# Editing a minibinder against the sulfurtransferase GlpE

An asparagine sat in the middle of our site, on a helix of the thiosulfate sulfurtransferase GlpE from a Cellvibrionales bacterium, offering hydrogen bonds right beside a patch of nonpolar side chains. Every structure and binding effect we discuss was computed, and none was measured.

Our target was this sequence: MTKLMRIDCETASEIYLQGGSQLIDIRDQESYLAGHIADAIHIDNSSLSQFIASAETSQPLLIYCYHGNSSQQAGEHFINQGFEQVYSVDGGFEQWQHSPPITKKPEA

We began with this 79-residue minibinder: MRVFDINLVEFVASEELAEEIKENGFEDYPFFSAKGAVNKIKDKFDDVEAVELPEEGSIESYRVTIDGEPAILSYDKIQ

A model of the two together, with the target as the first chain:
């Protein structure tokens, strides 16, 4: 029943801005520190098991990498671990960085 | 020496070593880096040496010796 869903950056932003989702960045740490989608959690091979153990598998999971290829492989793994709604972002950070979600309100 | 891919990691190794790697659960694990693959090898094999090679563009590579058998592992960080 659960299948990996590939989505474009606009759709990823819409889902993220609705709230209740988790957003993970699986790029290398240097790339993550240089810039990432706001509030994205960095996940690498050393932190993968802990993230899976502590995550709410009923929450939507958005995964992005640099160009959208490795996030698909990662997404299949999360589905196999029981995650119910898994999204891989086509174009990855390379595309999404140019139109990121705006999650903070202007200072009032 | 043969070139083969397991979960987006490129290996250059003998056919015998490639089969041994595949038999140790590498096809059931997602890799996000060449270093992640090296660490998985160290978890599954006792006699492992690994040296990070100079990066070539976005390609992260390691020269490894696994029970005396040489291999090269590469991962394109911008996948």
């Amino acid at each position: 029943m659960t299948k990996l869903m590939r989505i474009d950056c606009e759709t990823a932003s819409e889902i993220y801005l609705q709230g209740g989702s988790q957003l993970i960045d699986i790029r290398d740490q240097e790339s993550y520190l240089a810039g990432h989608i706001a509030d994205a959690i960095h996940i690498d091979n050393s932190s993968l098991s802990q993230f899976i153990a502590s995550a709410e598998t009923s929450q939507p999971l958005l995964i992005y990498c640099y160009h959208g290829n490795s996030s698909q492989q990662a997404g299949e793994h999360f589905i196999n671990q029981g995650f119910e709604q898994v999204y891989s972002v086509d174009g990855g950070f390379e595309q999404w960085q140019h139109s990121p979600p705006i999650t903070k309100k202007p200072e009032a | 020496m043969r070139v083969f891919d397991i979960n987006l990691v490129e290996f250059v190794a003998s056919e015998e070593l490639a089969e041994e790697i595949k038999e140790n659960g590498f096809e059931d694990y997602p890799f996000f880096s060449a270093k992640g693959a090296v660490n998985k090898i160290k978890d599954k094999f006792d006699d492992v040496e690994a040296v990070e090679l100079p990066e070539e563009g976005s390609i992260e590579s390691y020269r490894v010796t696994i029970d005396g058998e040489p291999a090269i592992l590469s991962y394109d960080k911008i996948q």

That asparagine was the target's Asn45. A binder loop hydrogen-bonded to it through Tyr29 and the backbones of Pro30 and Phe32, while also reaching the target's Ile26, Ile43, Leu48 and Ala74. The binder's Asn7 and Leu8 leaned on target Gln73, and its tail, Ile78 and Gln79, followed the target from Tyr66 to Ser70. Each mutant was compared with the best design up to that point, which we call the reference.

## F32W

F32W in the binder, compared with the reference, produced far looser predicted binding. Phe32 had nestled among the target's Ile26, Ile43, Asp44, Asn45 and Ala74, but with tryptophan the binder could not be placed reliably. Perhaps the double ring was too large for that space.

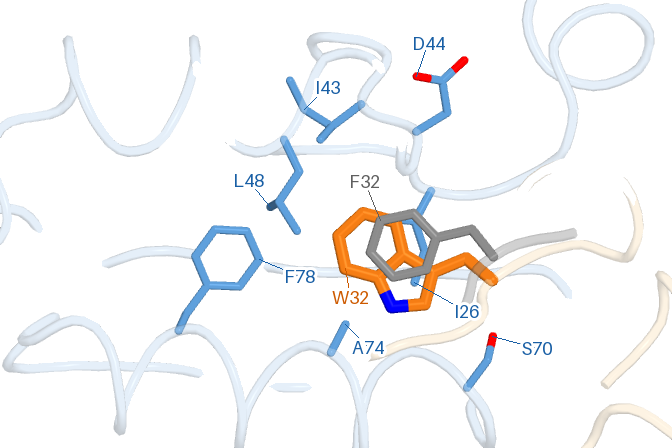
F32W is shown near target Ile26, Ile43 and Ala74, with the old side chain gray, the new one orange and target residues blue. These views use one predicted model apiece and draw its polar contacts as dashes; the description keeps to bonds found in a majority of the models.

## S33W

With S33W made, binding was likely to be poorer. The binder's Ser33 had only grazed target Asn45, and the mutant gave no trustworthy arrangement. There was little contact to lose, so the added bulk may have been the trouble.

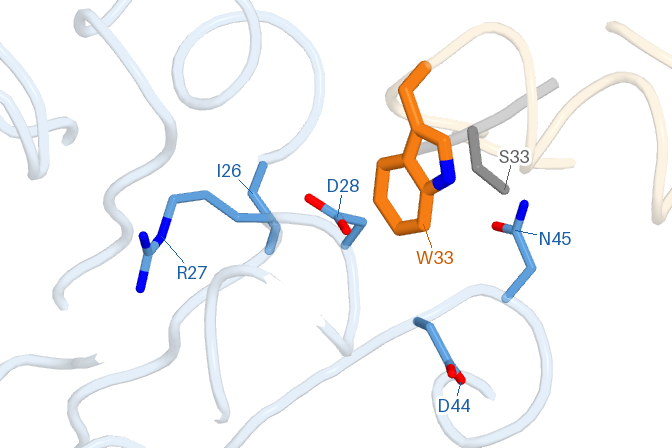
S33W is shown beside target Asp28, Asp44 and Asn45.

## F32K

When the binder underwent F32K, its complex was expected to form much less readily. No dependable model emerged, but lysine would presumably have brought an unpaired charge to where the phenyl ring had met target Ile26 and Ile43.

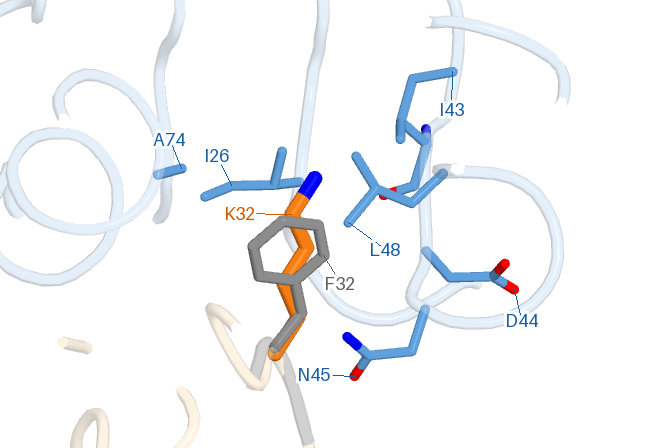
The F32K mutant is laid onto the earlier design's pose, near target Ile26, Ile43 and Asn45.

## F31K

With F31K introduced, the binder's computed affinity fell. Phe31 had hydrogen-bonded to target Gln73 through its backbone, which lysine could in principle also do. Yet the binder's placement became uncertain, hinting that the ring helped shape the loop.

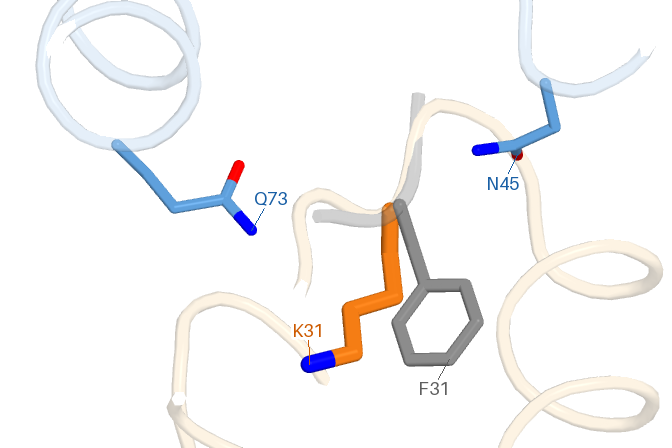
F31K appears with target Asn45 and Gln73.

## S33H

With S33H, the modelled complex seemed more loosely bound. Serine's faint contact with target Asn45 again gave way to an unresolved interface. Two different rings had now fared poorly, suggesting limited room here.

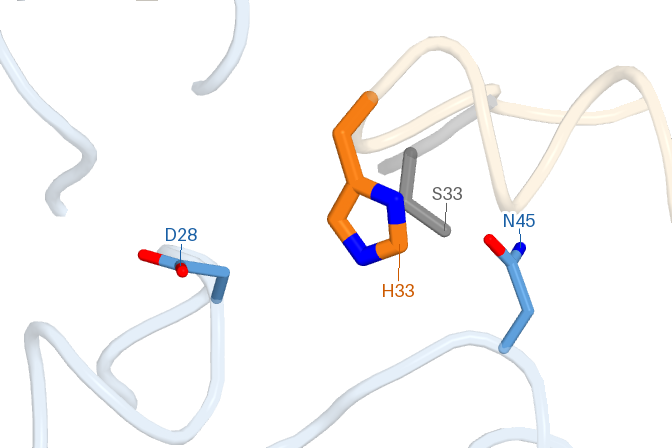
S33H appears with target Asp28 and Asn45.

## Y29D

For the Y29D mutant, the predicted strength of binding shrank. Tyr29 had hydrogen-bonded to target Asn45 and rested against target Leu48. Short, charged aspartate probably could not cover that leucine, although the mutant's geometry was too uncertain to tell.

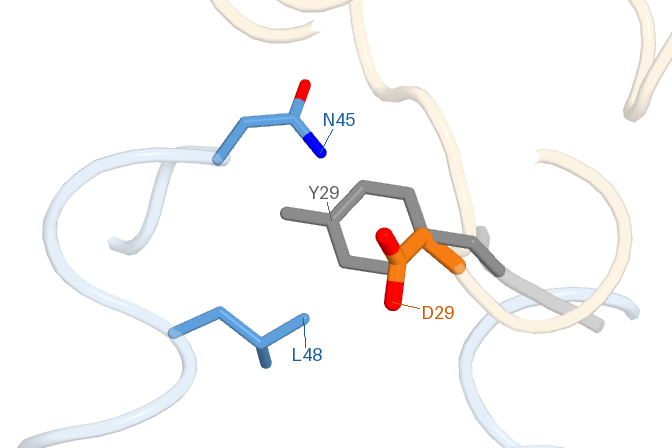
Y29D is shown beside target Asn45 and Leu48.

## F32Q

Set against the reference, F32Q produced much looser binding in the prediction. No convincing docking remained. A flexible, polar amide was plausibly a poor substitute for a ring lying against the target's Ile26, Ile43 and Ala74.

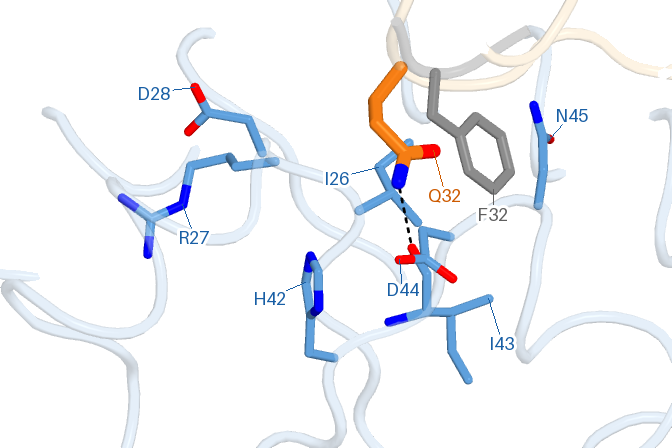
F32Q is shown among target Ile26, Ile43, Asp44 and Asn45.

## I78H

Once I78H was made, binding was expected to be better, and this mutant became the reference. Like isoleucine, His78 lay against target Tyr66 and His67 and kept a backbone hydrogen bond to the latter. The binder's Gln79 actually lost its backbone bond to target Ser70, so the contacts did not explain the gain. A polar ring may simply have suited those aromatic neighbours.

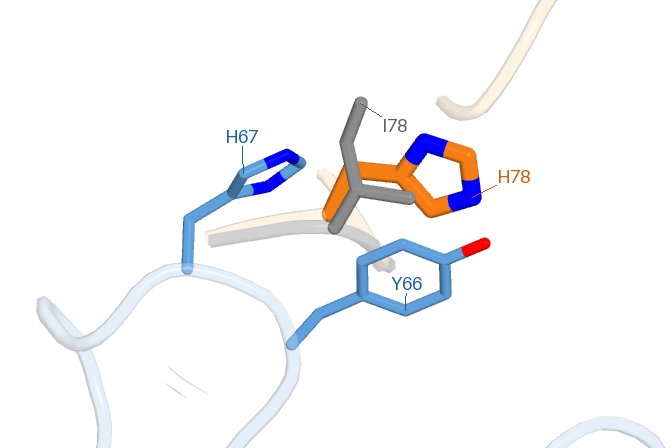
I78H appears beside target Tyr66 and His67.

## F32I

After F32I, the complex was predicted to form far less readily. In the new reference, Phe32 also reached target Leu48, whereas isoleucine left the binder without a settled position. Being hydrophobic was apparently not enough, and a shorter, branched side chain may have fitted badly.

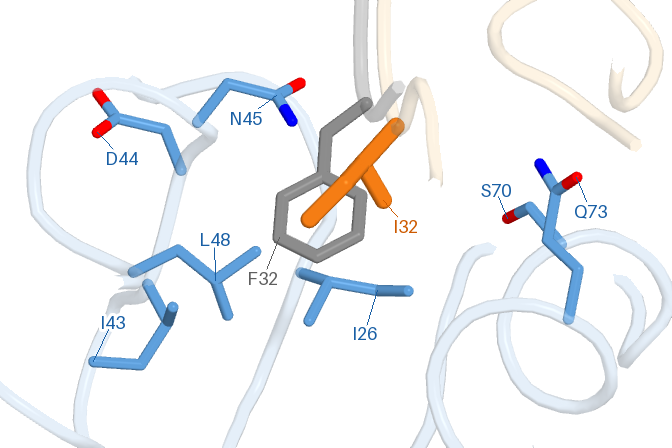
F32I is shown among target Ile26, Ile43, Asn45 and Leu48.

## F31P

With F31P introduced, predicted affinity fell steeply. Phe31's backbone had bonded to target Gln73, and the mutant yielded no reliable complex. Proline lacks an amide hydrogen and restricts the backbone, which could have compounded the loss of the aromatic ring.

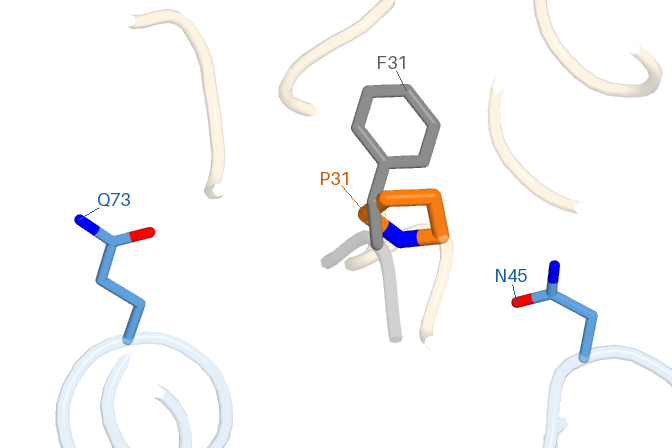
F31P is shown near target Asn45 and Gln73.

## F31A

With F31A, the computed complex seemed far more loosely bound. Alanine could in principle have kept the backbone bond to target Gln73, yet the interface became ill-defined. This pointed to the side chain itself, perhaps as a support for the binder's loop.

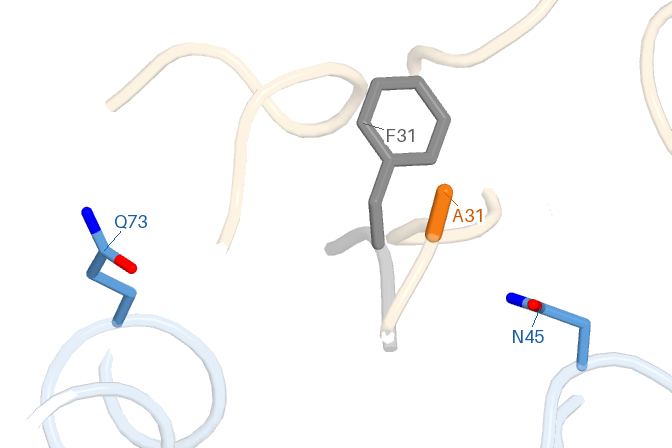
F31A appears alongside target Asn45 and Gln73.

## F31L

For the F31L mutant, modelled binding strength shrank. Leu31 lost the backbone bond to target Gln73 and just brushed target Asn45. The binder's Tyr29 gave up a hydrogen bond to that asparagine and its contact with target Leu48, while the binder's Asp28 lost a backbone bond to target His77. Leucine's bulk seemingly replaced the ring only in part.

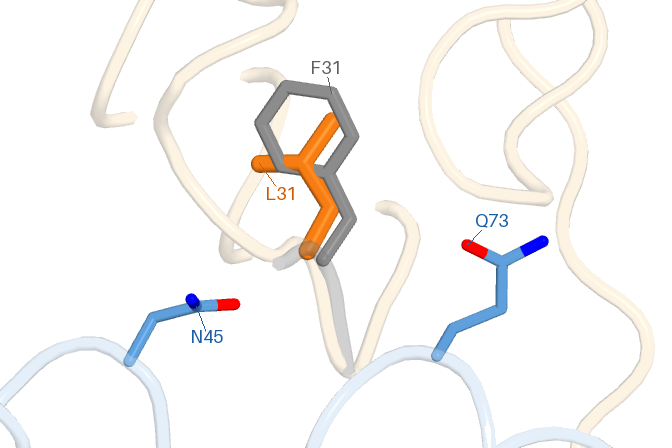
F31L is drawn with target Asn45 and Gln73.

## N7H

N7H in the binder, compared with the reference, produced looser predicted binding. Asn7 had by now only skimmed target Gln73, and His7 formed a hydrogen bond to it. However, the binder's Phe31 lost its backbone bond to the same glutamine, so the new bond may merely have displaced an old one.

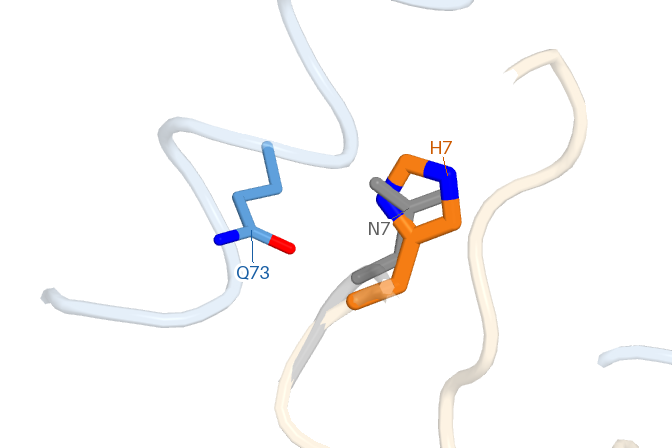
N7H is shown beside target Gln73.

## F31Y

With F31Y made, binding was predicted to be better, and the edit joined I78H in the reference. Tyr31 lost the backbone bond to target Gln73 and only grazed target Asn45. The binder's Asp28 and Tyr29 lost hydrogen bonds to target His77 and Asn45, respectively, while its Gln79 regained the backbone bond to target Ser70.

Notice that leucine had shed the same hydrogen bonds with the opposite outcome. Those bonds alone therefore did not explain the results, and keeping an aromatic ring probably mattered more.

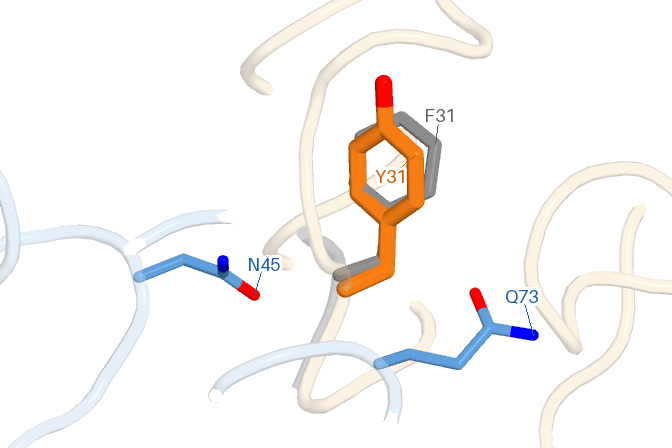
F31Y appears near target Asn45 and Gln73.

## F32Q alongside Tyr31 and His78

When this updated binder underwent F32Q, its complex was expected to form far less readily. Phe32's broad contact, including target Ile26, Leu48 and Ala74, again gave way to an uncertain placement. The two retained edits evidently could not make up for that ring.

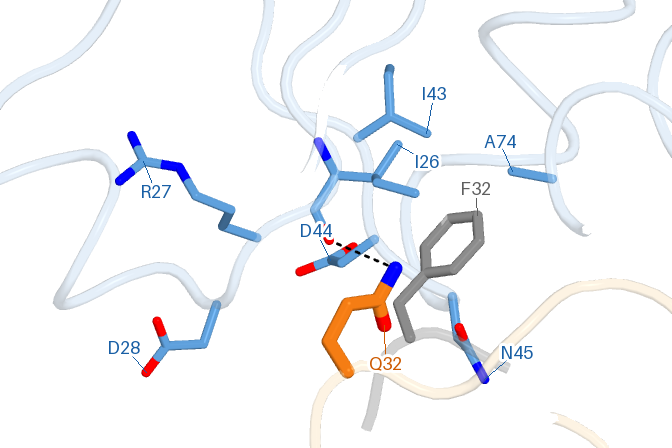
F32Q is drawn with target Ile26, Ile43, Asn45 and Ala74.

## Y29E

With Y29E introduced, computed affinity held roughly steady, and the reference stayed unchanged. Tyr29 had bonded to the backbone of target Asn45 and leaned on target Leu48, whereas Glu29 scarcely reached target His77. Meanwhile, the binder's Asn7 settled against target Gln73. Tyrosine thus looked dispensable. Glutamate's extra length may have made its charge easier to accommodate than aspartate's, though the two were tried in different backgrounds.

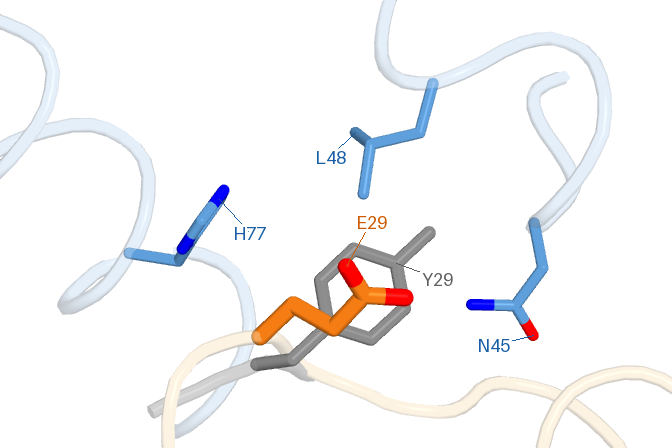
Y29E is shown with target Asn45, Leu48 and His77.

## F32L

With F32L, the modelled complex seemed much more loosely bound. This time we could see what went missing. Leu32 kept the backbone bond to target Asn45 and still touched target Ile26 and Asp44, but no longer met the target's Ile43, Leu48 or Ala74. It apparently could not span the nonpolar patch.

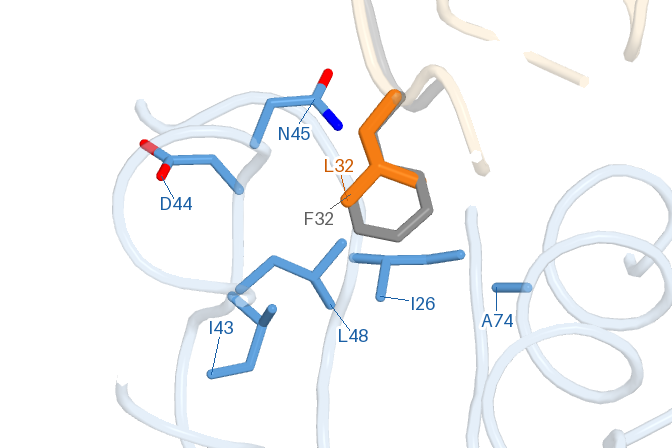
F32L appears among target Ile26, Ile43, Leu48 and Ala74.

## Y29I

For the Y29I mutant, the predicted strength of binding grew, and the edit was kept. Ile29 gave up tyrosine's contacts with target Asn45 and Leu48 and rested against target His77 instead. A compact nonpolar side chain may have suited that ring better than either acidic one or the larger tyrosine.

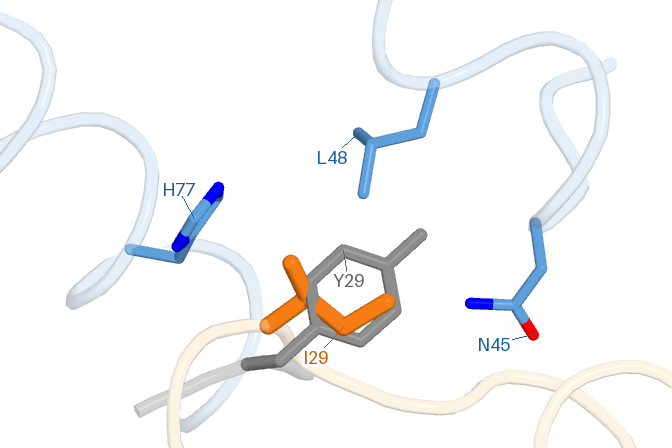
Y29I is drawn with target Asn45, Leu48 and His77.

## Y29I, F31Y and I78H together

The best design overall carried these three edits, and its predicted binding was far better than that of the start, with a confidently modelled interface.

Its sequence was: MRVFDINLVEFVASEELAEEIKENGFEDIPYFSAKGAVNKIKDKFDDVEAVELPEEGSIESYRVTIDGEPAILSYDKHQ

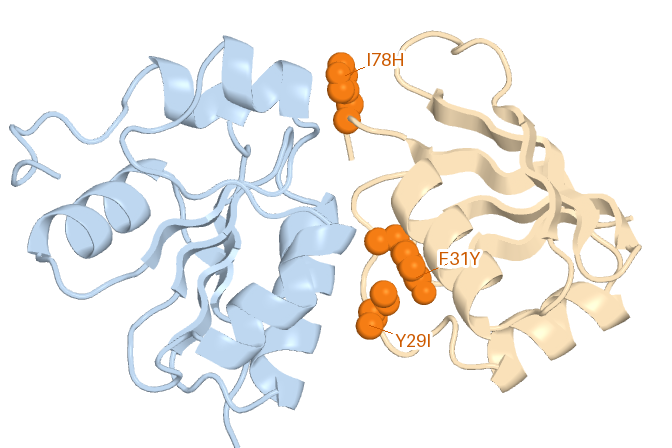
The whole final complex is shown with the target pale blue, the binder pale orange and the side chains that differ from the start as orange spheres.

So what did this target want from a binder? Above all, the predictions favored phenylalanine at position 32, spread across the target's Ile26, Ile43, Leu48 and Ala74, with the backbones of binder Pro30 and Phe32 bonded to target Asn45. Every replacement tried, whether larger, aliphatic, polar or charged, fared far worse.

Around that anchor, they favored an aromatic residue at binder position 31, preferably tyrosine, despite its scant contact with the target. They also favored isoleucine at 29 against target His77, and the small serine at 33.

In the binder's tail, they favored histidine at 78, which lay against target Tyr66 and His67 and, in the final model, hydrogen-bonded to both. The binder's Leu8 and Gln79 met target Ser70, and its Lys77 met target Asp28, but these positions, like Pro30, were never varied.

Beyond position 32, the predictions argued against removing the aromatic ring at 31, adding bulky rings at 33, and placing aspartate at 29 or histidine at 7. On this surface, they appeared to favor side chains of the right shape over any one extra hydrogen bond.